# Minibinder mutations against a DUF1491 family protein

The target was a DUF1491 family protein.

Target sequence: MTSRLKSAIWVSALVRRANGAGAFTAVRRRGAEEAGAIFVKVATLDGNAALYGPALPSLDREPEPGERLFTPLLPPGSPERDAEERMAREMRYDSDLWFVEIEDREGRSFLDLATD

Starting binder: MSEEKVEKIEKLIAEAQKAMRKKARELGKSEEMVILDAQNLKLLMIMIALGNVDGNKFIEKDKKKPKDELAKVTAEYFEKLAEILKQ

Predicted starting complex, target first:
Amino acid sequence: MTSRLKSAIWVSALVRRANGAGAFTAVRRRGAEEAGAIFVKVATLDGNAALYGPALPSLDREPEPGERLFTPLLPPGSPERDAEERMAREMRYDSDLWFVEIEDREGRSFLDLATD
Amino acid sequence: MSEEKVEKIEKLIAEAQKAMRKKARELGKSEEMVILDAQNLKLLMIMIALGNVDGNKFIEKDKKKPKDELAKVTAEYFEKLAEILKQ
């Protein structure tokens, strides 16, 4: 049916891609190897950050095979503390999640974002 | 708000994942898809618990497609979650 990279492999590829583009990236918390949900904080080094989580199955959009889409949970320009507090709540409910942090002045996420 | 409510939600999510895996296996899905289906249900339940998504929309959609066995599992656990959240 569908073939989707294991979360650990997908995260490793993201880390390599972002670091290769000059955006320092590290795994803050490792999750479940196969299907752990992936959350990405993008800190812009000015006290602000955006936070992205997996796009939910949408009534309005059918996913493409193999696609991992993300949605902003906190928009660019949000206080970084808000991203940290949100991730604390997410981790409280989900011991399997991956938490990745990207530091980039331009706010690049390197993610495929679900639109509107 | 309380630690007790959080623990109830955590237990319900674990229960929901077990039920989803069982149903997906009964339908003949690959183990990769079984894991994905259960993970998706967990994500949705957490988003509902955090107030980010209206679970009633998913319940109403299931009533329009009653033969979708995975949607029935989803709707059942969304209703149980809603009951905990009202407490």

All structures and outcomes here were computed predictions, and none was measured in a lab.

## The binder's second helix and the target surface around Tyr93

Lysine 42 to glutamate: predicted binding deteriorated sharply against the starting design. Lys42, on the binder's second helix, had rested against the target's Asp94 and formed salt bridges with Asp94 and Asp96. With glutamate there, the binder could not be placed reliably. The likely reason was that the mutation removed an attraction and pointed a negative charge at an already acidic loop. Lys42 stayed.

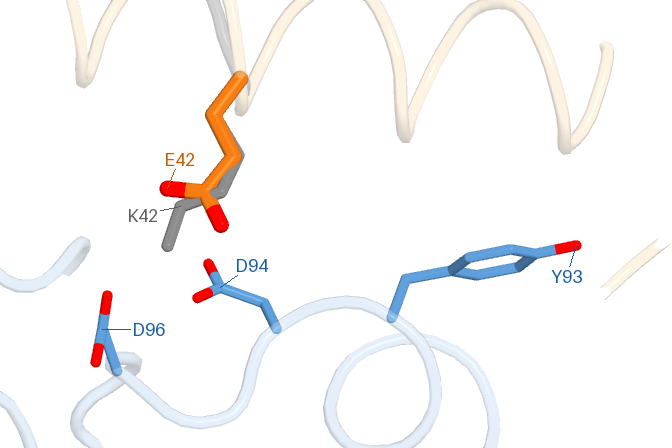
Lysine 42 to glutamate, laid onto the earlier design's pose near target Tyr93, Asp94 and Asp96, with the old side chain gray, the new one orange and the target's residues blue. The close-ups each come from a single predicted structure, whose polar contacts are dashed; a bond that most other predictions lack is treated as absent in the text.

When leucine 50 was changed to phenylalanine, the prediction was much looser binding. Further along the same helix, Leu50 had nestled against the target's Arg89, Glu90 and Tyr93. The mutant had no dependable binding position from which to read new contacts. Both side chains are hydrophobic, so the problem was probably shape, with the larger, rigid ring fitting poorly where leucine had sat. The mutation was dropped.

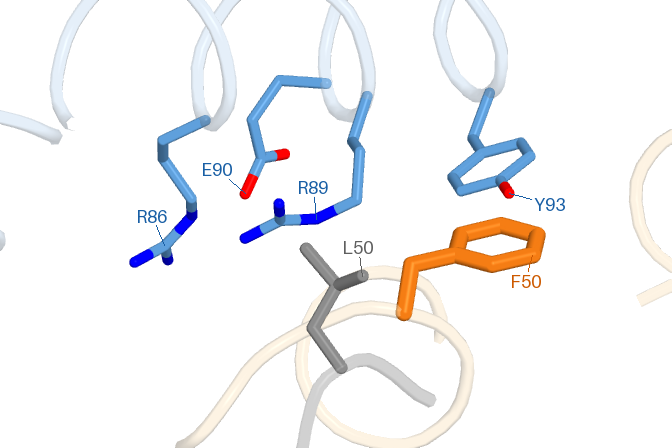
Leucine 50 to phenylalanine, with target Arg86, Arg89, Glu90 and Tyr93.

With methionine 47 to glutamine and aspartate 62 to leucine together, the modelled interaction was strongly favoured. On the second helix, Met47 had lain against the target's Leu56, whereas Gln47 hydrogen-bonded to the target's Arg86 and Glu90. A glutamine amide can both accept and donate hydrogen bonds, which suits such oppositely charged partners.

On the third helix, Asp62 had made no consistent contact, while Leu62 met the target's Leu59, giving it a hydrophobic partner. The binder's Ala49 also came up against the target's Tyr93. Neither mutation was tried alone, so the credit could not be divided. The double mutant became the best design so far.

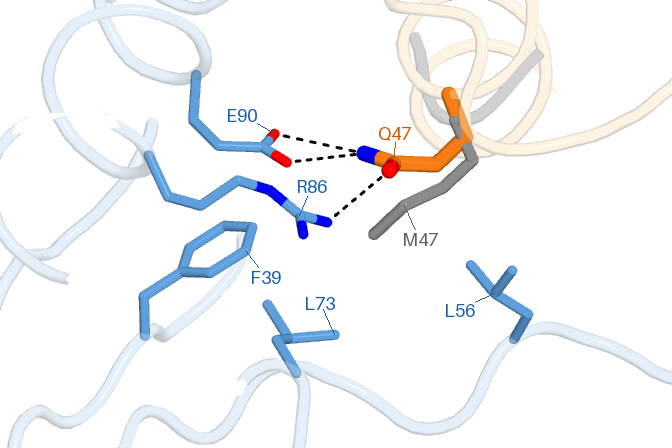
Methionine 47 to glutamine, with target Phe39, Leu56, Leu73, Arg86 and Glu90.

The methionine 1 to phenylalanine mutant lost predicted affinity relative to that new design. At the binder's N-terminus, Met1 had made a hydrogen bond from its backbone to the target's Arg92 and leaned on Tyr93. Phe1 only grazed Tyr93. Elsewhere, binder Gln39 gained contact with target Ala35, but binder Glu32 lost its hydrogen bond to the backbone of target Arg4, and binder Ala49 left Tyr93. Such scattered changes suggested a shift in how the binder sat. Met1 was retained.

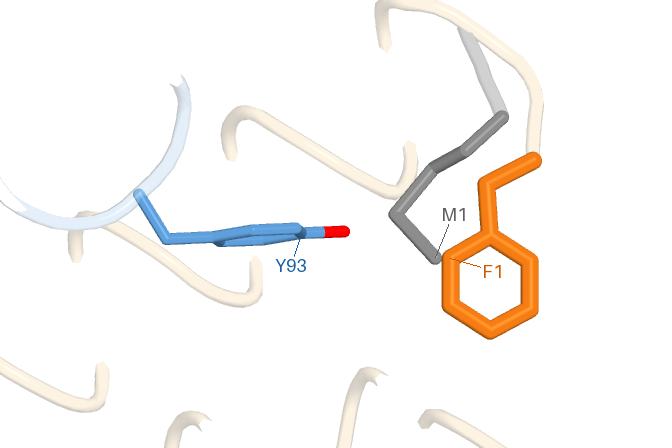
Methionine 1 to phenylalanine, with target Tyr93.

Lysine 42 to asparagine plus alanine 49 to tyrosine: computed binding fell far below that of the best design so far. Lys42 had paired with the target's Asp94 and Asp96, and Ala49 had touched its Tyr93, but the mutant's placement was too uncertain to assign contacts. Asparagine is short and neutral and cannot form salt bridges, while tyrosine needs much more room than alanine. Either or both could have been responsible, and neither was kept.

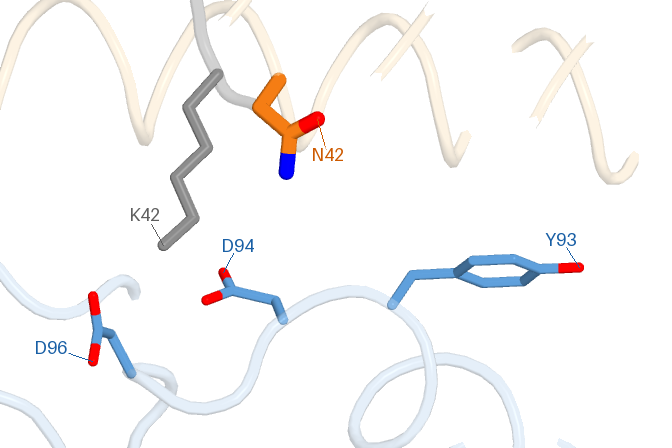
Lysine 42 to asparagine, with target Tyr93, Asp94 and Asp96.

## The target's prolines and its acidic loop

Changing asparagine 40 to tyrosine gave looser predicted binding. Asn40, on the second helix, had sat against the target's Pro57. Tyr40 instead reached the target's Pro63 and hydrogen-bonded to its Arg4, while binder Ile35 and Gln39 picked up target Glu34 and Ala35, respectively. Giving up Pro57 may have mattered, but the contacts did not clearly explain the decline. Asn40 stayed in place.

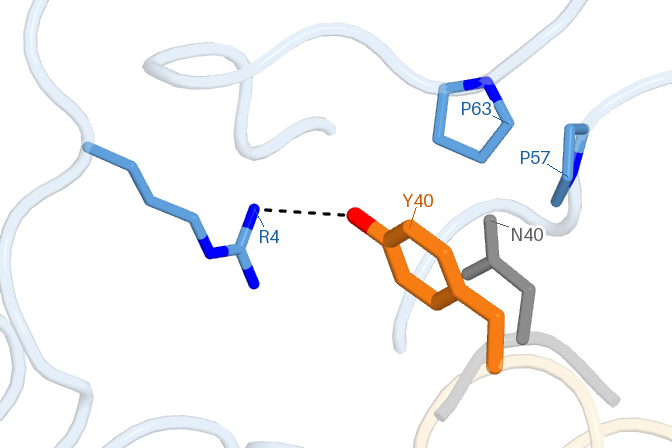
Asparagine 40 to tyrosine, with target Arg4, Pro57 and Pro63.

With leucine 43 changed to asparagine, interaction with the target was predicted to be heavily disfavoured. Leu43, in the middle of the second helix, had covered the target's Pro54 and Leu56, and the mutant yielded no trustworthy arrangement of the two chains. A polar amide is a poor substitute against nonpolar side chains, so this particular design may have depended on that hydrophobic contact. The mutation was rejected.

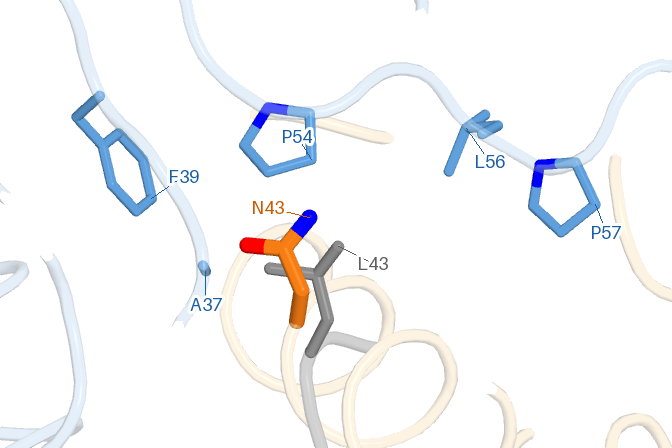
Leucine 43 to asparagine, with target Ala37, Phe39, Pro54, Leu56 and Pro57.

The lysine 42 to methionine mutant lost a great deal of predicted affinity. Where Lys42 had engaged the target's Asp94 and Asp96, there was again no reliable complex to inspect. Methionine is an informative comparison because it keeps a long, flexible chain but lacks the charge. Taken with the glutamate and asparagine mutants, it pointed to positive charge as the feature this loop needed. Lysine was carried forward.

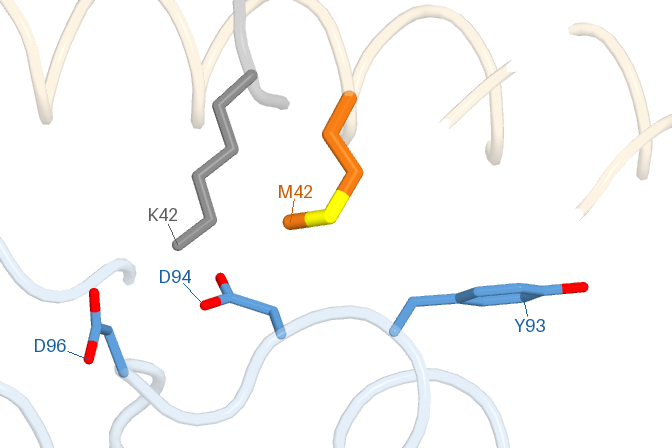
Lysine 42 to methionine, with target Tyr93, Asp94 and Asp96.

## Around the target's Leu59 and Pro63

Phenylalanine 58 to leucine: predicted binding improved over the best design so far. On the binder's third helix, both the old and new side chains pressed against the target's Leu59, so the contacts alone did not account for the gain. The smaller leucine may have fitted more comfortably alongside the binder's Leu62, which shared that partner. Leu58 was adopted.

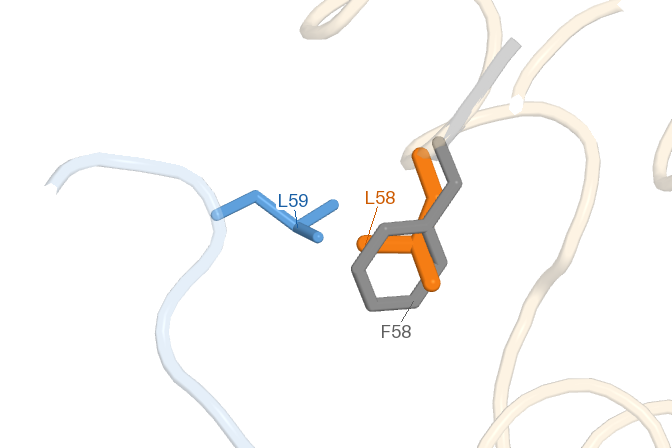
Phenylalanine 58 to leucine, with target Leu59.

Introducing aspartate 37 to leucine on top of that gave tighter modelled binding. Asp37, on the second helix, had only brushed the target's Pro63, whereas Leu37 settled against it. A proline ring presents a nonpolar surface with little to offer a carboxylate, so leucine was probably the better chemical match. This mutant became the best design so far.

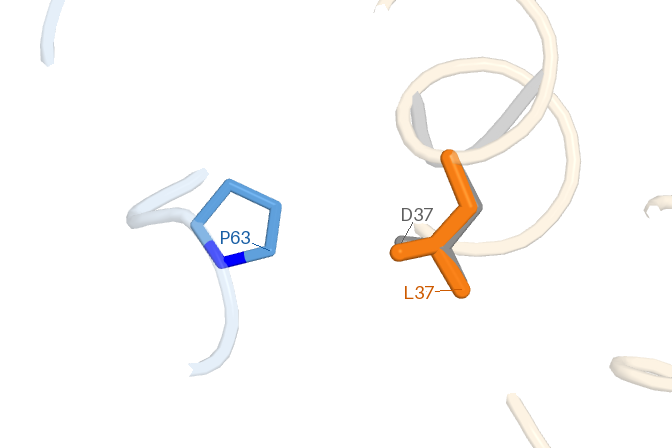
Aspartate 37 to leucine, with target Pro63.

## The binder's first helix and the target's Ala35 loop

With valine 6 changed to tyrosine, the computed interaction was essentially unaffected. Val6, on the first helix, had contacted the target's Arg92 and Tyr93, and Tyr6 did the same. The position apparently had room for an aromatic ring but drew no benefit from it, and valine remained.

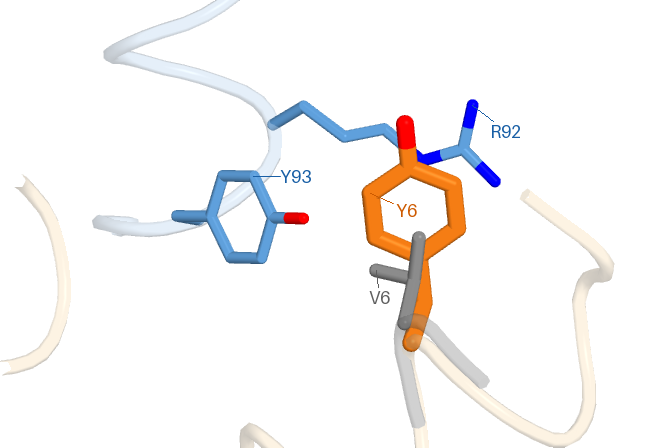
Valine 6 to tyrosine, with target Arg92 and Tyr93.

The glutamine 39 to glutamate mutant kept about the same predicted affinity. In this comparison Gln39, on the second helix, skimmed the target's Ala35, Gly36 and Ala37. Glu39 sat more firmly against Ala35, while binder Leu43 lost contact with target Pro57. Those small loop residues carry no charge, which may be why an added negative charge mattered little. The mutation was not taken up.

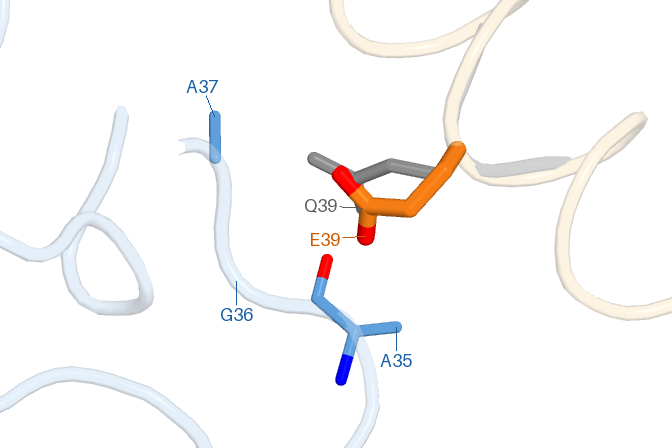
Glutamine 39 to glutamate, with target Ala35, Gly36 and Ala37.

Glutamate 10 to lysine: modelled binding was stronger than in the best design so far. Glu10, on the first helix, had made only glancing contact with the target's Arg92 and Tyr93, but Lys10 lay against Tyr93. Lysine's long hydrocarbon chain and terminal positive charge can both suit an aromatic ring, which plausibly explained the gain despite the nearby arginine. Lys10 was carried forward.

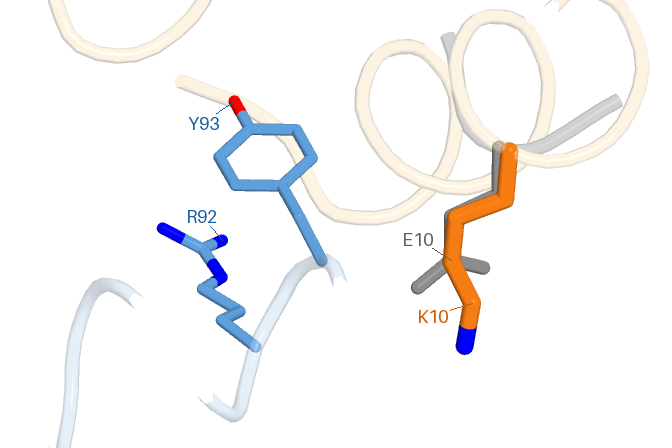
Glutamate 10 to lysine, with target Arg92 and Tyr93.

## Along the target from Pro54 to Pro65

When lysine 61 was changed to tyrosine, predicted binding held steady. On the third helix, Lys61 had formed a salt bridge with the target's Asp60. Tyr61 hydrogen-bonded to that aspartate and rested against both it and the neighbouring Leu59. It looked like an even trade of charge pairing for hydrogen bonding and surface contact, and Lys61 stayed.

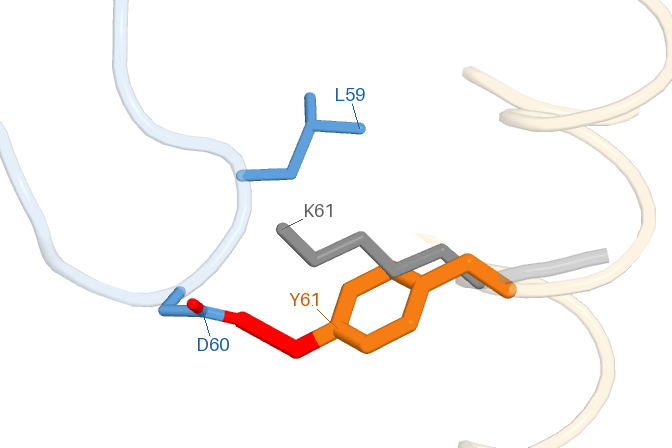
Lysine 61 to tyrosine, with target Leu59 and Asp60.

With lysine 65 changed to tyrosine, the expected interaction was little altered. Lys65, in a binder loop, had hydrogen-bonded to the backbone of the target's Leu59, whereas Tyr65 leaned on Asp60 next to it. Binder Lys61 lost its salt bridge to Asp60, and binder Leu43 came away from target Pro57. The new contact may have compensated, or the lost ones may have contributed little. Lys65 was kept.

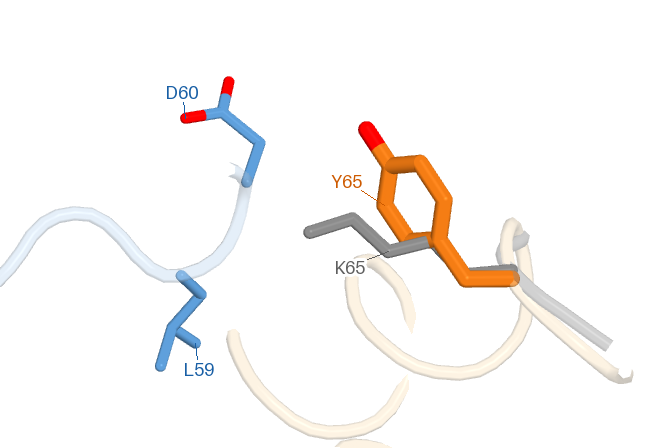
Lysine 65 to tyrosine, with target Leu59 and Asp60.

The leucine 43 to asparagine mutant, remade from the best design so far, roughly kept its predicted affinity. Here Leu43 had contacted the target's Pro54 and Pro57, and Asn43 only just reached its Ala37 and Pro54. Binder Met1 gained contact with target Tyr93, as did binder Ile35 with target Glu34. Binder Gln39 exchanged its hydrogen bond to the backbone of target Ala35 for simple packing.

The same mutation had been very costly earlier. Since then the binder had acquired Leu58, Leu37 and Lys10, which together may have made it less reliant on position 43. Asparagine still offered no advantage, so leucine remained.

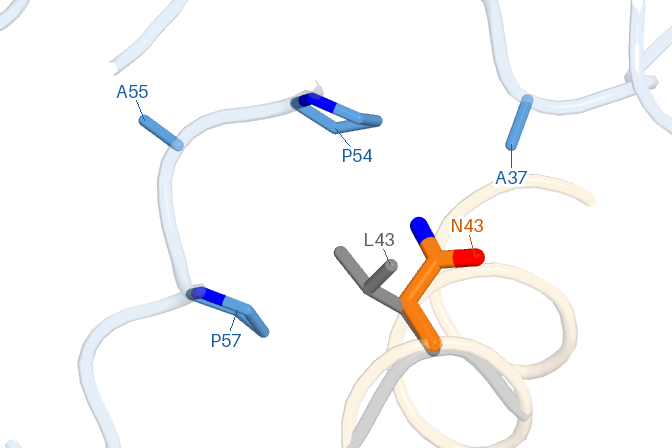
Leucine 43 to asparagine, with target Ala37, Pro54, Ala55 and Pro57.

Introducing methionine 33 to tryptophan with leucine 43 to valine, both on the second helix, loosened predicted binding. Trp33 touched the same target residues as Met33, namely Glu62, Pro63 and Pro65. The shorter Val43 gave up leucine's hold on the target's Pro54 and Pro57 for faint contact with Leu56 and Pro57. Since this design had tolerated asparagine at 43, lost contact alone was an unconvincing explanation. Valine's poorer fit in helices or tryptophan's bulk could have contributed, but the mutations were not separated. Both were discarded.

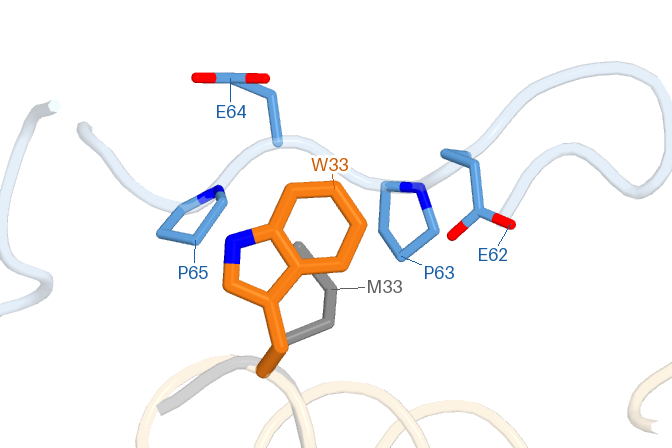
Methionine 33 to tryptophan, with target Glu62, Pro63, Glu64 and Pro65.

## The whole interface

The best design overall carried glutamate 10 to lysine, aspartate 37 to leucine, methionine 47 to glutamine, phenylalanine 58 to leucine and aspartate 62 to leucine. It was predicted to bind far better than the starting design.

Its sequence: MSEEKVEKIKKLIAEAQKAMRKKARELGKSEEMVILLAQNLKLLMIQIALGNVDGNKLIEKLKKKPKDELAKVTAEYFEKLAEILKQ

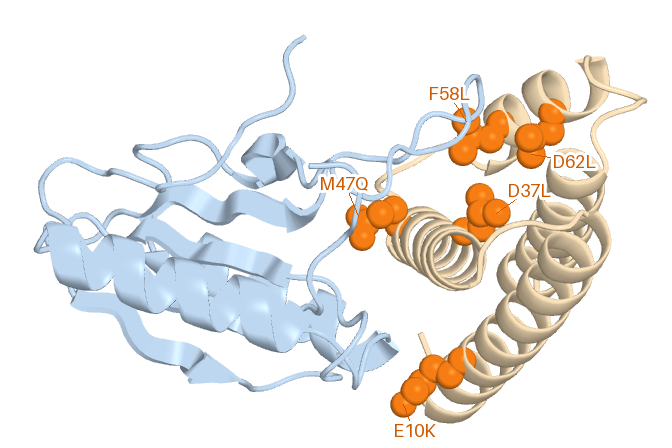
The whole final complex, with the target pale blue, the binder pale orange and the side chains that differ from the start as orange spheres.

The predictions favoured a second helix with a positive charge at 42, facing the target's Asp94 and Asp96, and leucine at 50, against its Arg89, Glu90 and Tyr93. Binder Val6, Ile9, Ile46 and Ala49 also surrounded that tyrosine, and lysine suited position 10 better than glutamate. Along the target's proline-rich loop they favoured aliphatic side chains, with binder Leu37 on Pro63 and binder Leu58 on Leu59. Binder Leu62, also on Leu59, was favoured jointly with Gln47, whose amide bridged the target's Arg86 and Glu90.

They argued against removing the charge at binder position 42, against phenylalanine at 1 or 50, and against tyrosine at 40. Leucine was the safest choice at 43, although its importance depended on the rest of the design. Positions 6, 39, 61 and 65 accepted the replacements tried with little predicted change.